Biochemist: Which surface does this minibinder cover on its target, a bacterial DUF2383 domain-containing protein?

Target: MNRDDILDHLEKLIQLDVDATQAYDQAIKNVNEVVIKDKLVQFQADHRKHIDLLSAKVLELGGTPPELTSDFKGFLISGFTALRSLTGTKGALEAMESNERLTTSRYEEASRLDFPVDISAIVRANYAEEQRHLSFIREAIPTVRK

Starting binder: SSSSRAAAAFERFFDEIGDEVEELLEELFDARDDEEAFREVYRRIKSLLRRLIDAAEANGRERLAVAAEIFATFIDVVYNRQMREFRRRRR

A model of the two together, with the target as the first chain:
Amino acid sequence: MNRDDILDHLEKLIQLDVDATQAYDQAIKNVNEVVIKDKLVQFQADHRKHIDLLSAKVLELGGTPPELTSDFKGFLISGFTALRSLTGTKGALEAMESNERLTTSRYEEASRLDFPVDISAIVRANYAEEQRHLSFIREAIPTVRK
Amino acid sequence: SSSSRAAAAFERFFDEIGDEVEELLEELFDARDDEEAFREVYRRIKSLLRRLIDAAEANGRERLAVAAEIFATFIDVVYNRQMREFRRRRR
């Protein structure tokens, strides 16, 4: 991969993590179960860590990391997550399952790219965290009543 | 009870529509440089939101219906802004 290809892929991953943090803001507001809420807060922090790590690599390559406020996609995704979260914890978890499924899929695709070894290590570690998020959310959904 | 089954049926419908709308929001962003594709995805999102609003009203979910109407206006604001951008590019 050339430098511009690397930057393009990193930008797209950063955008996904930014979108996720905004969606988690909305989902967390509507979850009353303390254990579940604490896990969602932890998952949101993981996405912020992903943003920081990837942004540092963008800067090292002489690029400009995307702004933390997302474009219209993040605005609409967070607004729709708020809407789904009106049904309570189950709706919030289902919205985040959808978000993490997409993010996990995109990280899987990125993990197969021929990034430099340091970037590949970050992408693979982030992918593993996305898989853990998705697994927890999927297991939590059937334990929640409306 | 029939009330409990109706509530469960609505929640399943809402989740299915919700997943589809979230996929379409990604598609809408991906189509941001293709006016015809952008318009088509917009129309699909609006159609799903209408179905959601109607179902929410039919199931006594007035707060959810109002929230969905408000979200639909956010979609319209984004759409109109992007159409203006497409027109600017044609000059």

Structural biologist: A mostly helical face, where the target's hydrophobic Phe72, Leu76, Ile77, Phe80 and Leu83 are bordered by charged Lys73, Arg84, Glu94 and Arg101. The binder covers it mainly with helices 1 and 3. All structures and binding outcomes here are computed, with no experiment behind them.

Biochemist: What's the verdict on A7S with L49Y, against our first incumbent, the starting design?

Structural biologist: Much weaker predicted binding. Binder Ala7 and Leu49 only graze target Lys146 and Phe80, and the variant has no reliable pose. Tyrosine might disturb the binder's own packing, but the contacts can't say.

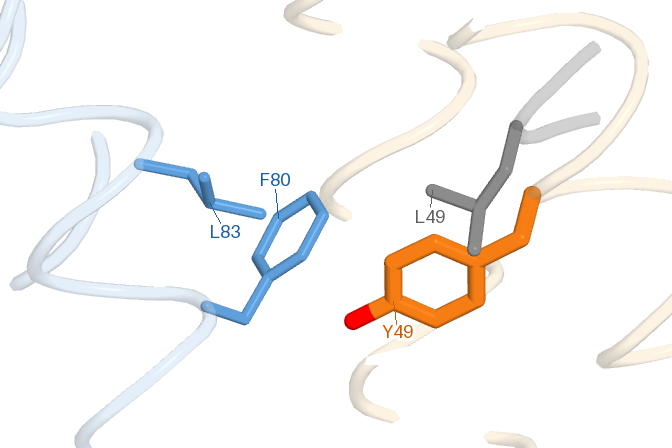
L49Y near target Phe80 and Leu83, with the old side chain gray, the new one orange and target residues blue. Throughout, dashed lines are the polar contacts of just the one model drawn; some don't hold up in repeat predictions, and the text doesn't count them.

Biochemist: With E26D and F29V, would binding stay the same?

Structural biologist: No, it is predicted to decrease. Binder Asp26 keeps the salt bridge to target Lys73 and adds Arg106. But Val29 loses the phenylalanine's contact with target Asp71, and binder Leu28 and Phe38 lose target Phe72, suggesting looser packing there.

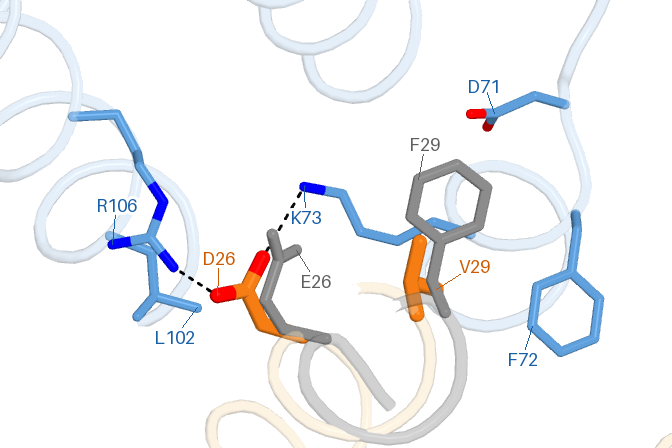
E26D and F29V with target Asp71, Phe72, Lys73, Leu102 and Arg106.

Biochemist: Would F14W plus R61W be an upgrade?

Structural biologist: No, a large predicted downgrade, without a dependable pose. In the incumbent, binder Phe14 rests on target Arg84, and loop residue Arg61 brushes target Thr87. Either tryptophan could be too bulky.

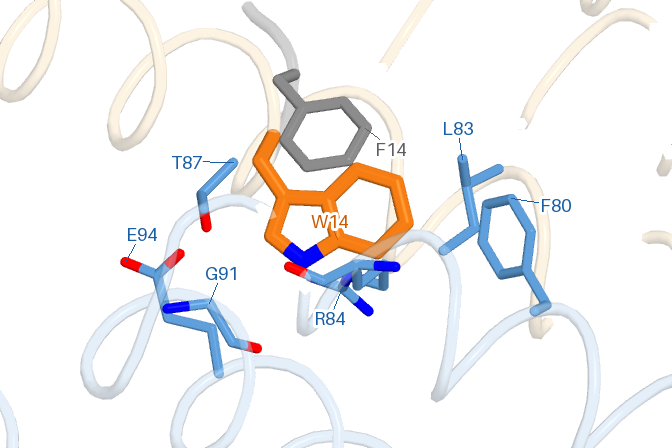
F14W overlaid on the incumbent's pose, near target Phe80, Arg84 and Thr87.

Biochemist: Do E22F and F29W weaken or strengthen the grip?

Structural biologist: They greatly strengthen the predicted grip, giving a new incumbent. Binder Glu22 lay against target Phe80 and paired with Arg84; Phe22 instead nestles among target Ile77, Ser98, Asn99 and Leu102. Binder Trp29 retains target Asp71, Phe72 and Lys73. Burying a ring in that partly hydrophobic pocket plausibly outweighs the lost salt bridge, though the substitutions aren't separated.

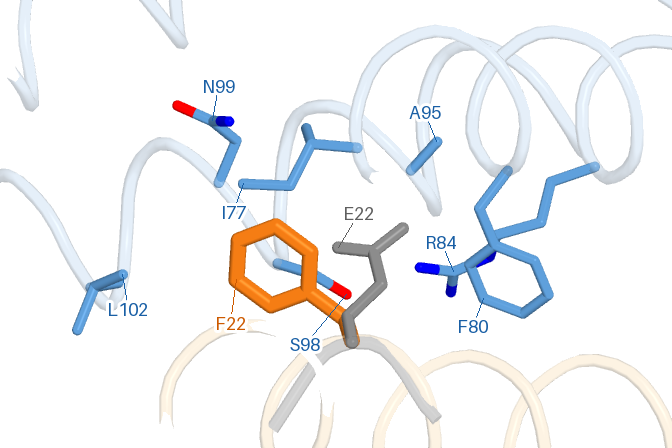
E22F with target Ile77, Phe80, Arg84, Ser98, Asn99 and Leu102.

Biochemist: Is the E27D, F74D variant worse than the incumbent?

Structural biologist: No, it is predicted to be better, and both substitutions carry forward. Binder position 27 has no steady target contact either way, and Asp74 touches target Phe75 as the phenylalanine did. Binder Asp15 even loses its salt bridge to target Arg84. The contacts don't explain this gain.

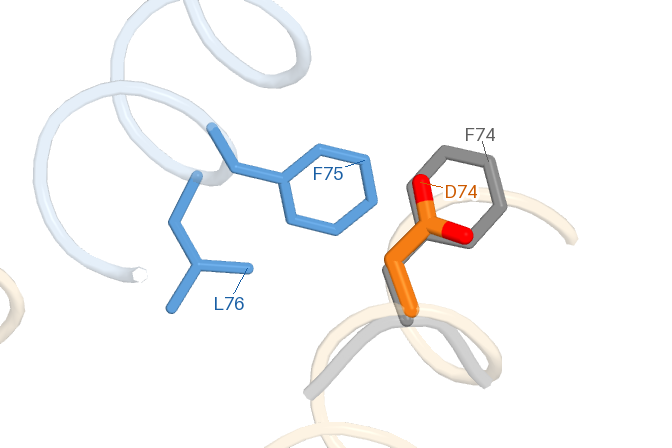
F74D beside target Phe75 and Leu76.

Biochemist: Could V21M and F22Y give a tighter hold?

Structural biologist: No, a far looser modelled hold. Binder Met21 meets target Phe80 as valine did. Tyr22 gains target Phe80 and a hydrogen bond to Thr81, but leaves Asn99 and Leu102. Its hydroxyl may draw the ring out of place, although methionine could contribute too.

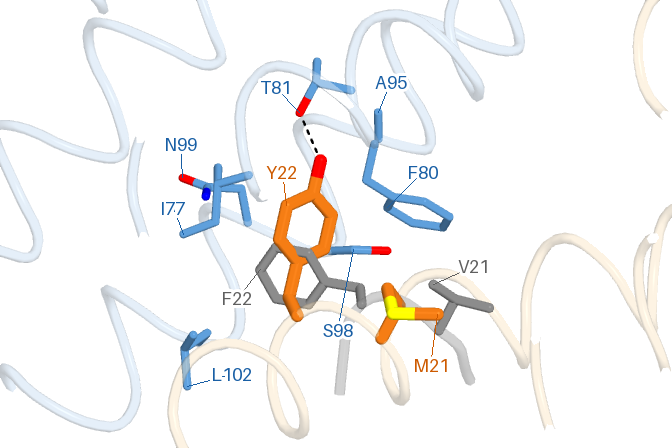
F22Y and V21M with target Ile77, Phe80, Thr81, Asn99 and Leu102.

Biochemist: What's the verdict on D15Q with E26V?

Structural biologist: Stronger predicted binding, making this the incumbent. Binder Gln15 stays against target Glu94 without aspartate's like charge, probably easing repulsion. Binder Val26 trades glutamate's salt bridges to target Lys73 and Arg106 for hydrophobic contact with Leu102, while binder Asp30 takes up Arg106. Either substitution may be responsible.

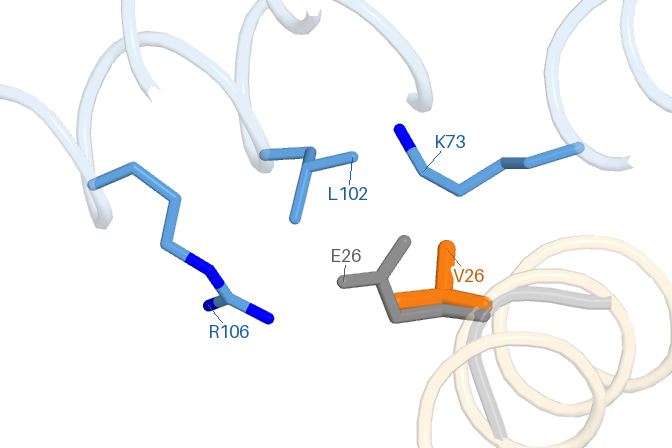
E26V with target Lys73, Leu102 and Arg106.

Biochemist: With Q15D and F22E, would binding hold steady?

Structural biologist: No, it is predicted to fall sharply. Binder Asp15 again puts negative charge beside target Glu94, and Glu22 keeps only Ser98 from the ring's pocket. That supports both earlier readings without separating them.

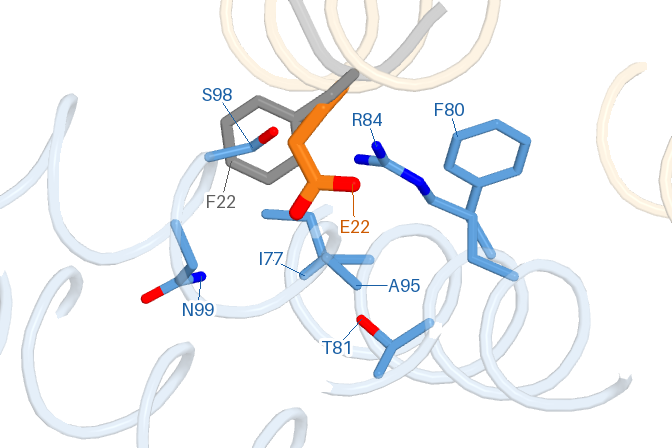
F22E with target Ile77, Phe80, Ser98 and Asn99.

Biochemist: Would swapping in L25I and L28I be an upgrade?

Structural biologist: More of a wash in the prediction, so the incumbent stays. Binder Ile25 keeps target Leu76 and Phe80 but drops Ile77, and Ile28 merely skims target Phe72, which leucine touched firmly. Similar-sized hydrophobic residues seem tolerated.

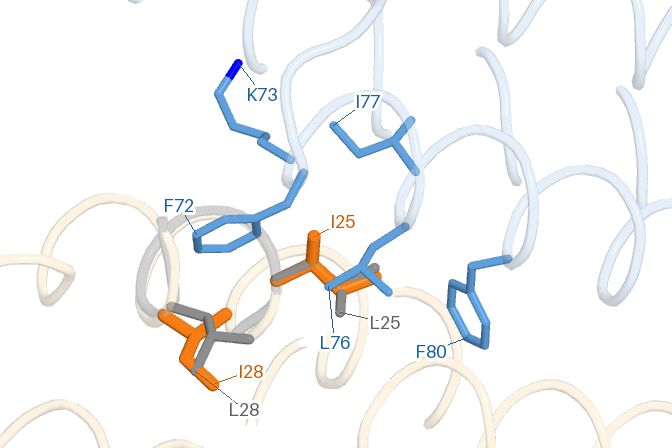
L25I and L28I with target Phe72, Leu76, Ile77 and Phe80.

Biochemist: Do A68R and Q82M weaken or strengthen the grip?

Structural biologist: They weaken it greatly in the model. Binder Met82 engages target Phe72 more than glutamine did. Arg68 meets target Leu83 as alanine did, but binder Leu64 loses that leucine. A long, charged side chain may crowd this hydrophobic spot.

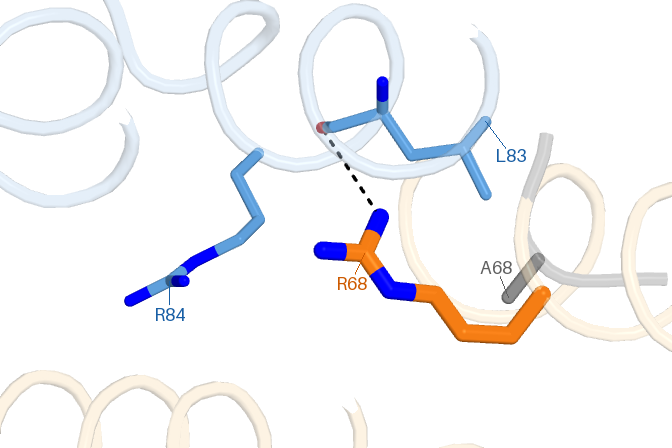
A68R beside target Leu83 and Arg84.

Biochemist: Is the W29Y, A67G variant worse?

Structural biologist: No, it is predicted to be equivalent, and isn't kept. Binder Tyr29 preserves tryptophan's contacts with target Asp71, Phe72 and Lys73, adding a hydrogen bond to Asp71, so either ring seems suitable. Binder position 67 scarcely reaches target Leu83 and Leu86, before or after.

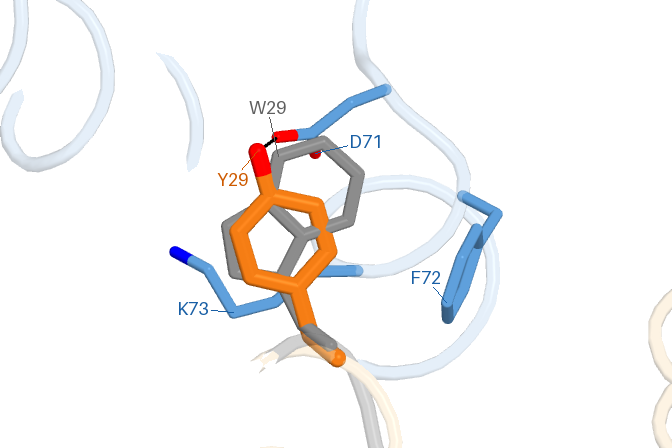
W29Y with target Asp71, Phe72 and Lys73.

Biochemist: Could Q15R and F22T tighten the hold?

Structural biologist: No, the computed hold is looser. Binder Arg15 touches target Glu94, like glutamine, without forming a salt bridge. Thr22 hydrogen-bonds to target Arg84 but gives up Ile77, Asn99 and Leu102, and binder Val26 also loses Leu102. The vacated pocket is the likelier cause.

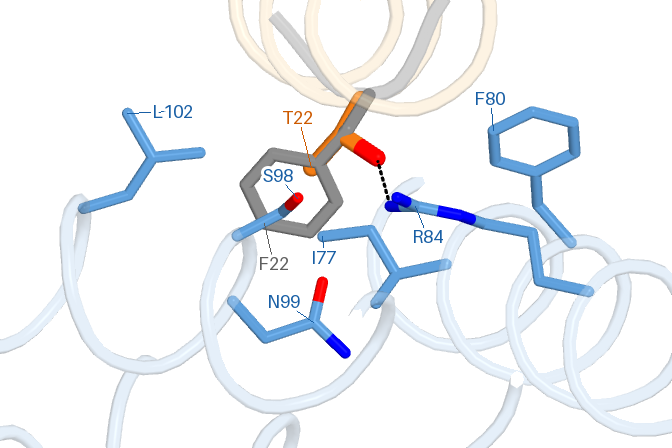
F22T with target Ile77, Arg84, Ser98, Asn99 and Leu102.

Biochemist: And the verdict on E23K with I75Y?

Structural biologist: No real predicted change, and the incumbent stands. Binder Lys23 replaces a salt bridge to target Arg101 with like charges, while Tyr75 inherits isoleucine's contact with target Leu76. Perhaps that bridge matters little, or tyrosine compensates.

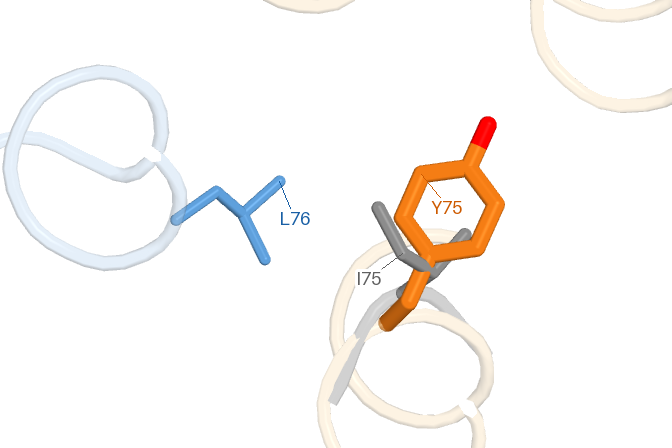
I75Y beside target Leu76.

Biochemist: With Q15K and D19E, would binding remain the same?

Structural biologist: Yes, it is predicted to stay about level, so neither is adopted. Binder Lys15 still touches target Glu94. Binder Glu19 loses aspartate's salt bridges to target Arg84 and Arg101 and its hydrogen bond to Ser98, and lies near the like-charged Glu97. That polar network may be dispensable, unless lysine offsets its loss.

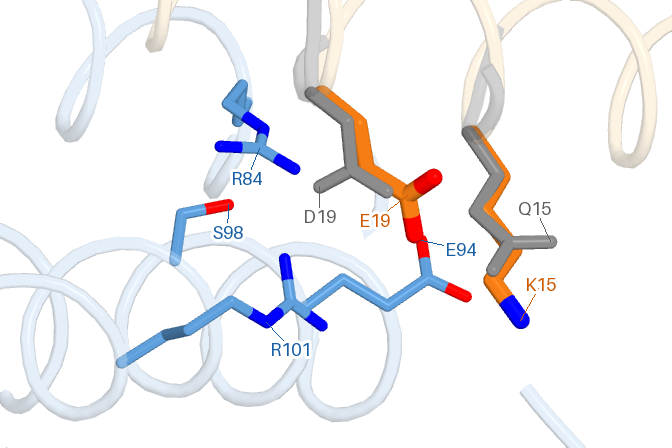
D19E and Q15K with target Arg84, Glu94, Ser98 and Arg101.

Biochemist: Would G18E plus L25W be an upgrade?

Structural biologist: No, a steep predicted downgrade. Binder Gly18 hardly met target Phe80 and Arg84; Glu18 presses against both and pairs with Arg84, but approaches the negative Glu94. Binder Trp25 leaves target Phe80 and reaches the target's Leu16, Asp19, Lys73 and Leu102. The pose shifts, suggesting that the added bulk forces a poorer fit despite the new contacts.

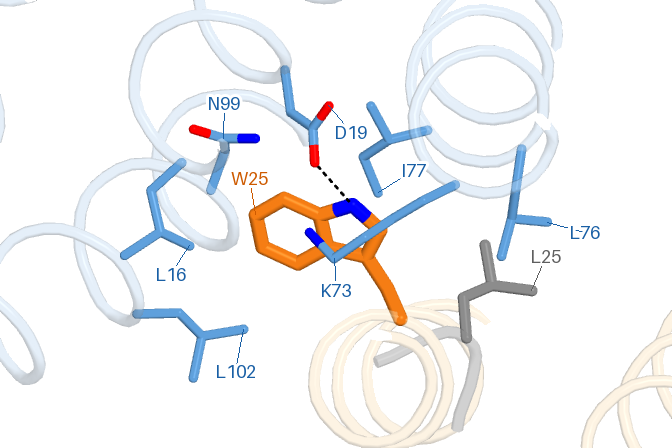
L25W with target Leu16, Asp19, Lys73, Leu76, Ile77 and Leu102.

Biochemist: Do E11Q and G18R weaken or strengthen the grip?

Structural biologist: They weaken the predicted grip severely, leaving no trustworthy pose. Binder Glu11 had no lasting target contact. Arginine replaces a glycine facing target Phe80 and Arg84, so crowding is plausible, as with glutamate there, and charge repulsion may add to it.

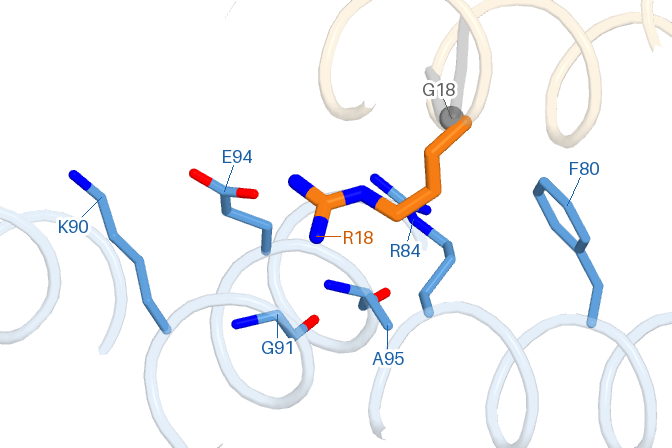
G18R overlaid on the incumbent's pose, near target Phe80, Arg84 and Glu94.

Biochemist: Which design comes out best?

Structural biologist: The incumbent, carrying D15Q, E22F, E26V, E27D, F29W and F74D. It is predicted to bind far better than the start, with a confidently modelled interface.

Final binder: SSSSRAAAAFERFFQEIGDEVFELLVDLWDARDDEEAFREVYRRIKSLLRRLIDAAEANGRERLAVAAEIFATDIDVVYNRQMREFRRRRR

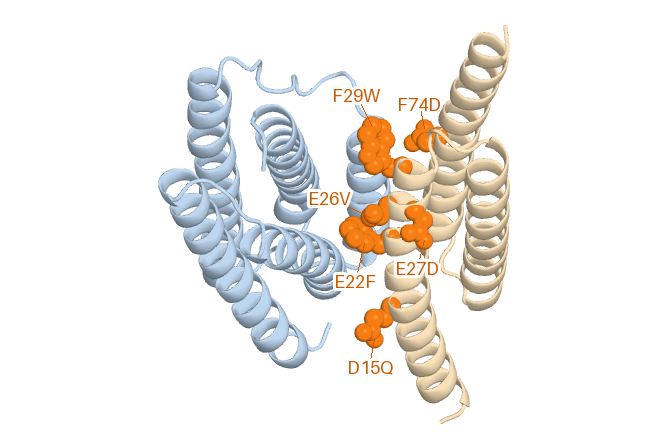
The final complex, with the target pale blue, the binder pale orange and side chains that differ from the start as orange spheres.

Biochemist: So what does this target want from a binder?

Structural biologist: The predictions favor hydrophobic coverage, with the caveat that substitutions always come in pairs. On binder helix 1, that means phenylalanine at 22 for the pocket between target Ile77 and Leu102, valine at 26 against Leu102, leucine or isoleucine at 25, and an aromatic ring at 29 beside target Phe72. On helix 3, binder Ala68, Phe71 and Val78 cover the target's strip from Leu83 back to Phe72. Glutamine or lysine at binder position 15 suits target Glu94, while the salt bridges from binder Asp19 and Glu23 appear negotiable.

The predictions argue against aspartate at binder position 15, polar replacements at 22, even tyrosine, valine at 29, and extra bulk at 18, 25 or 68. The tryptophan pair at 14 and 61 and the Ser7, Tyr49 pair are also disfavored. New contacts seem to help only when the surrounding fit survives.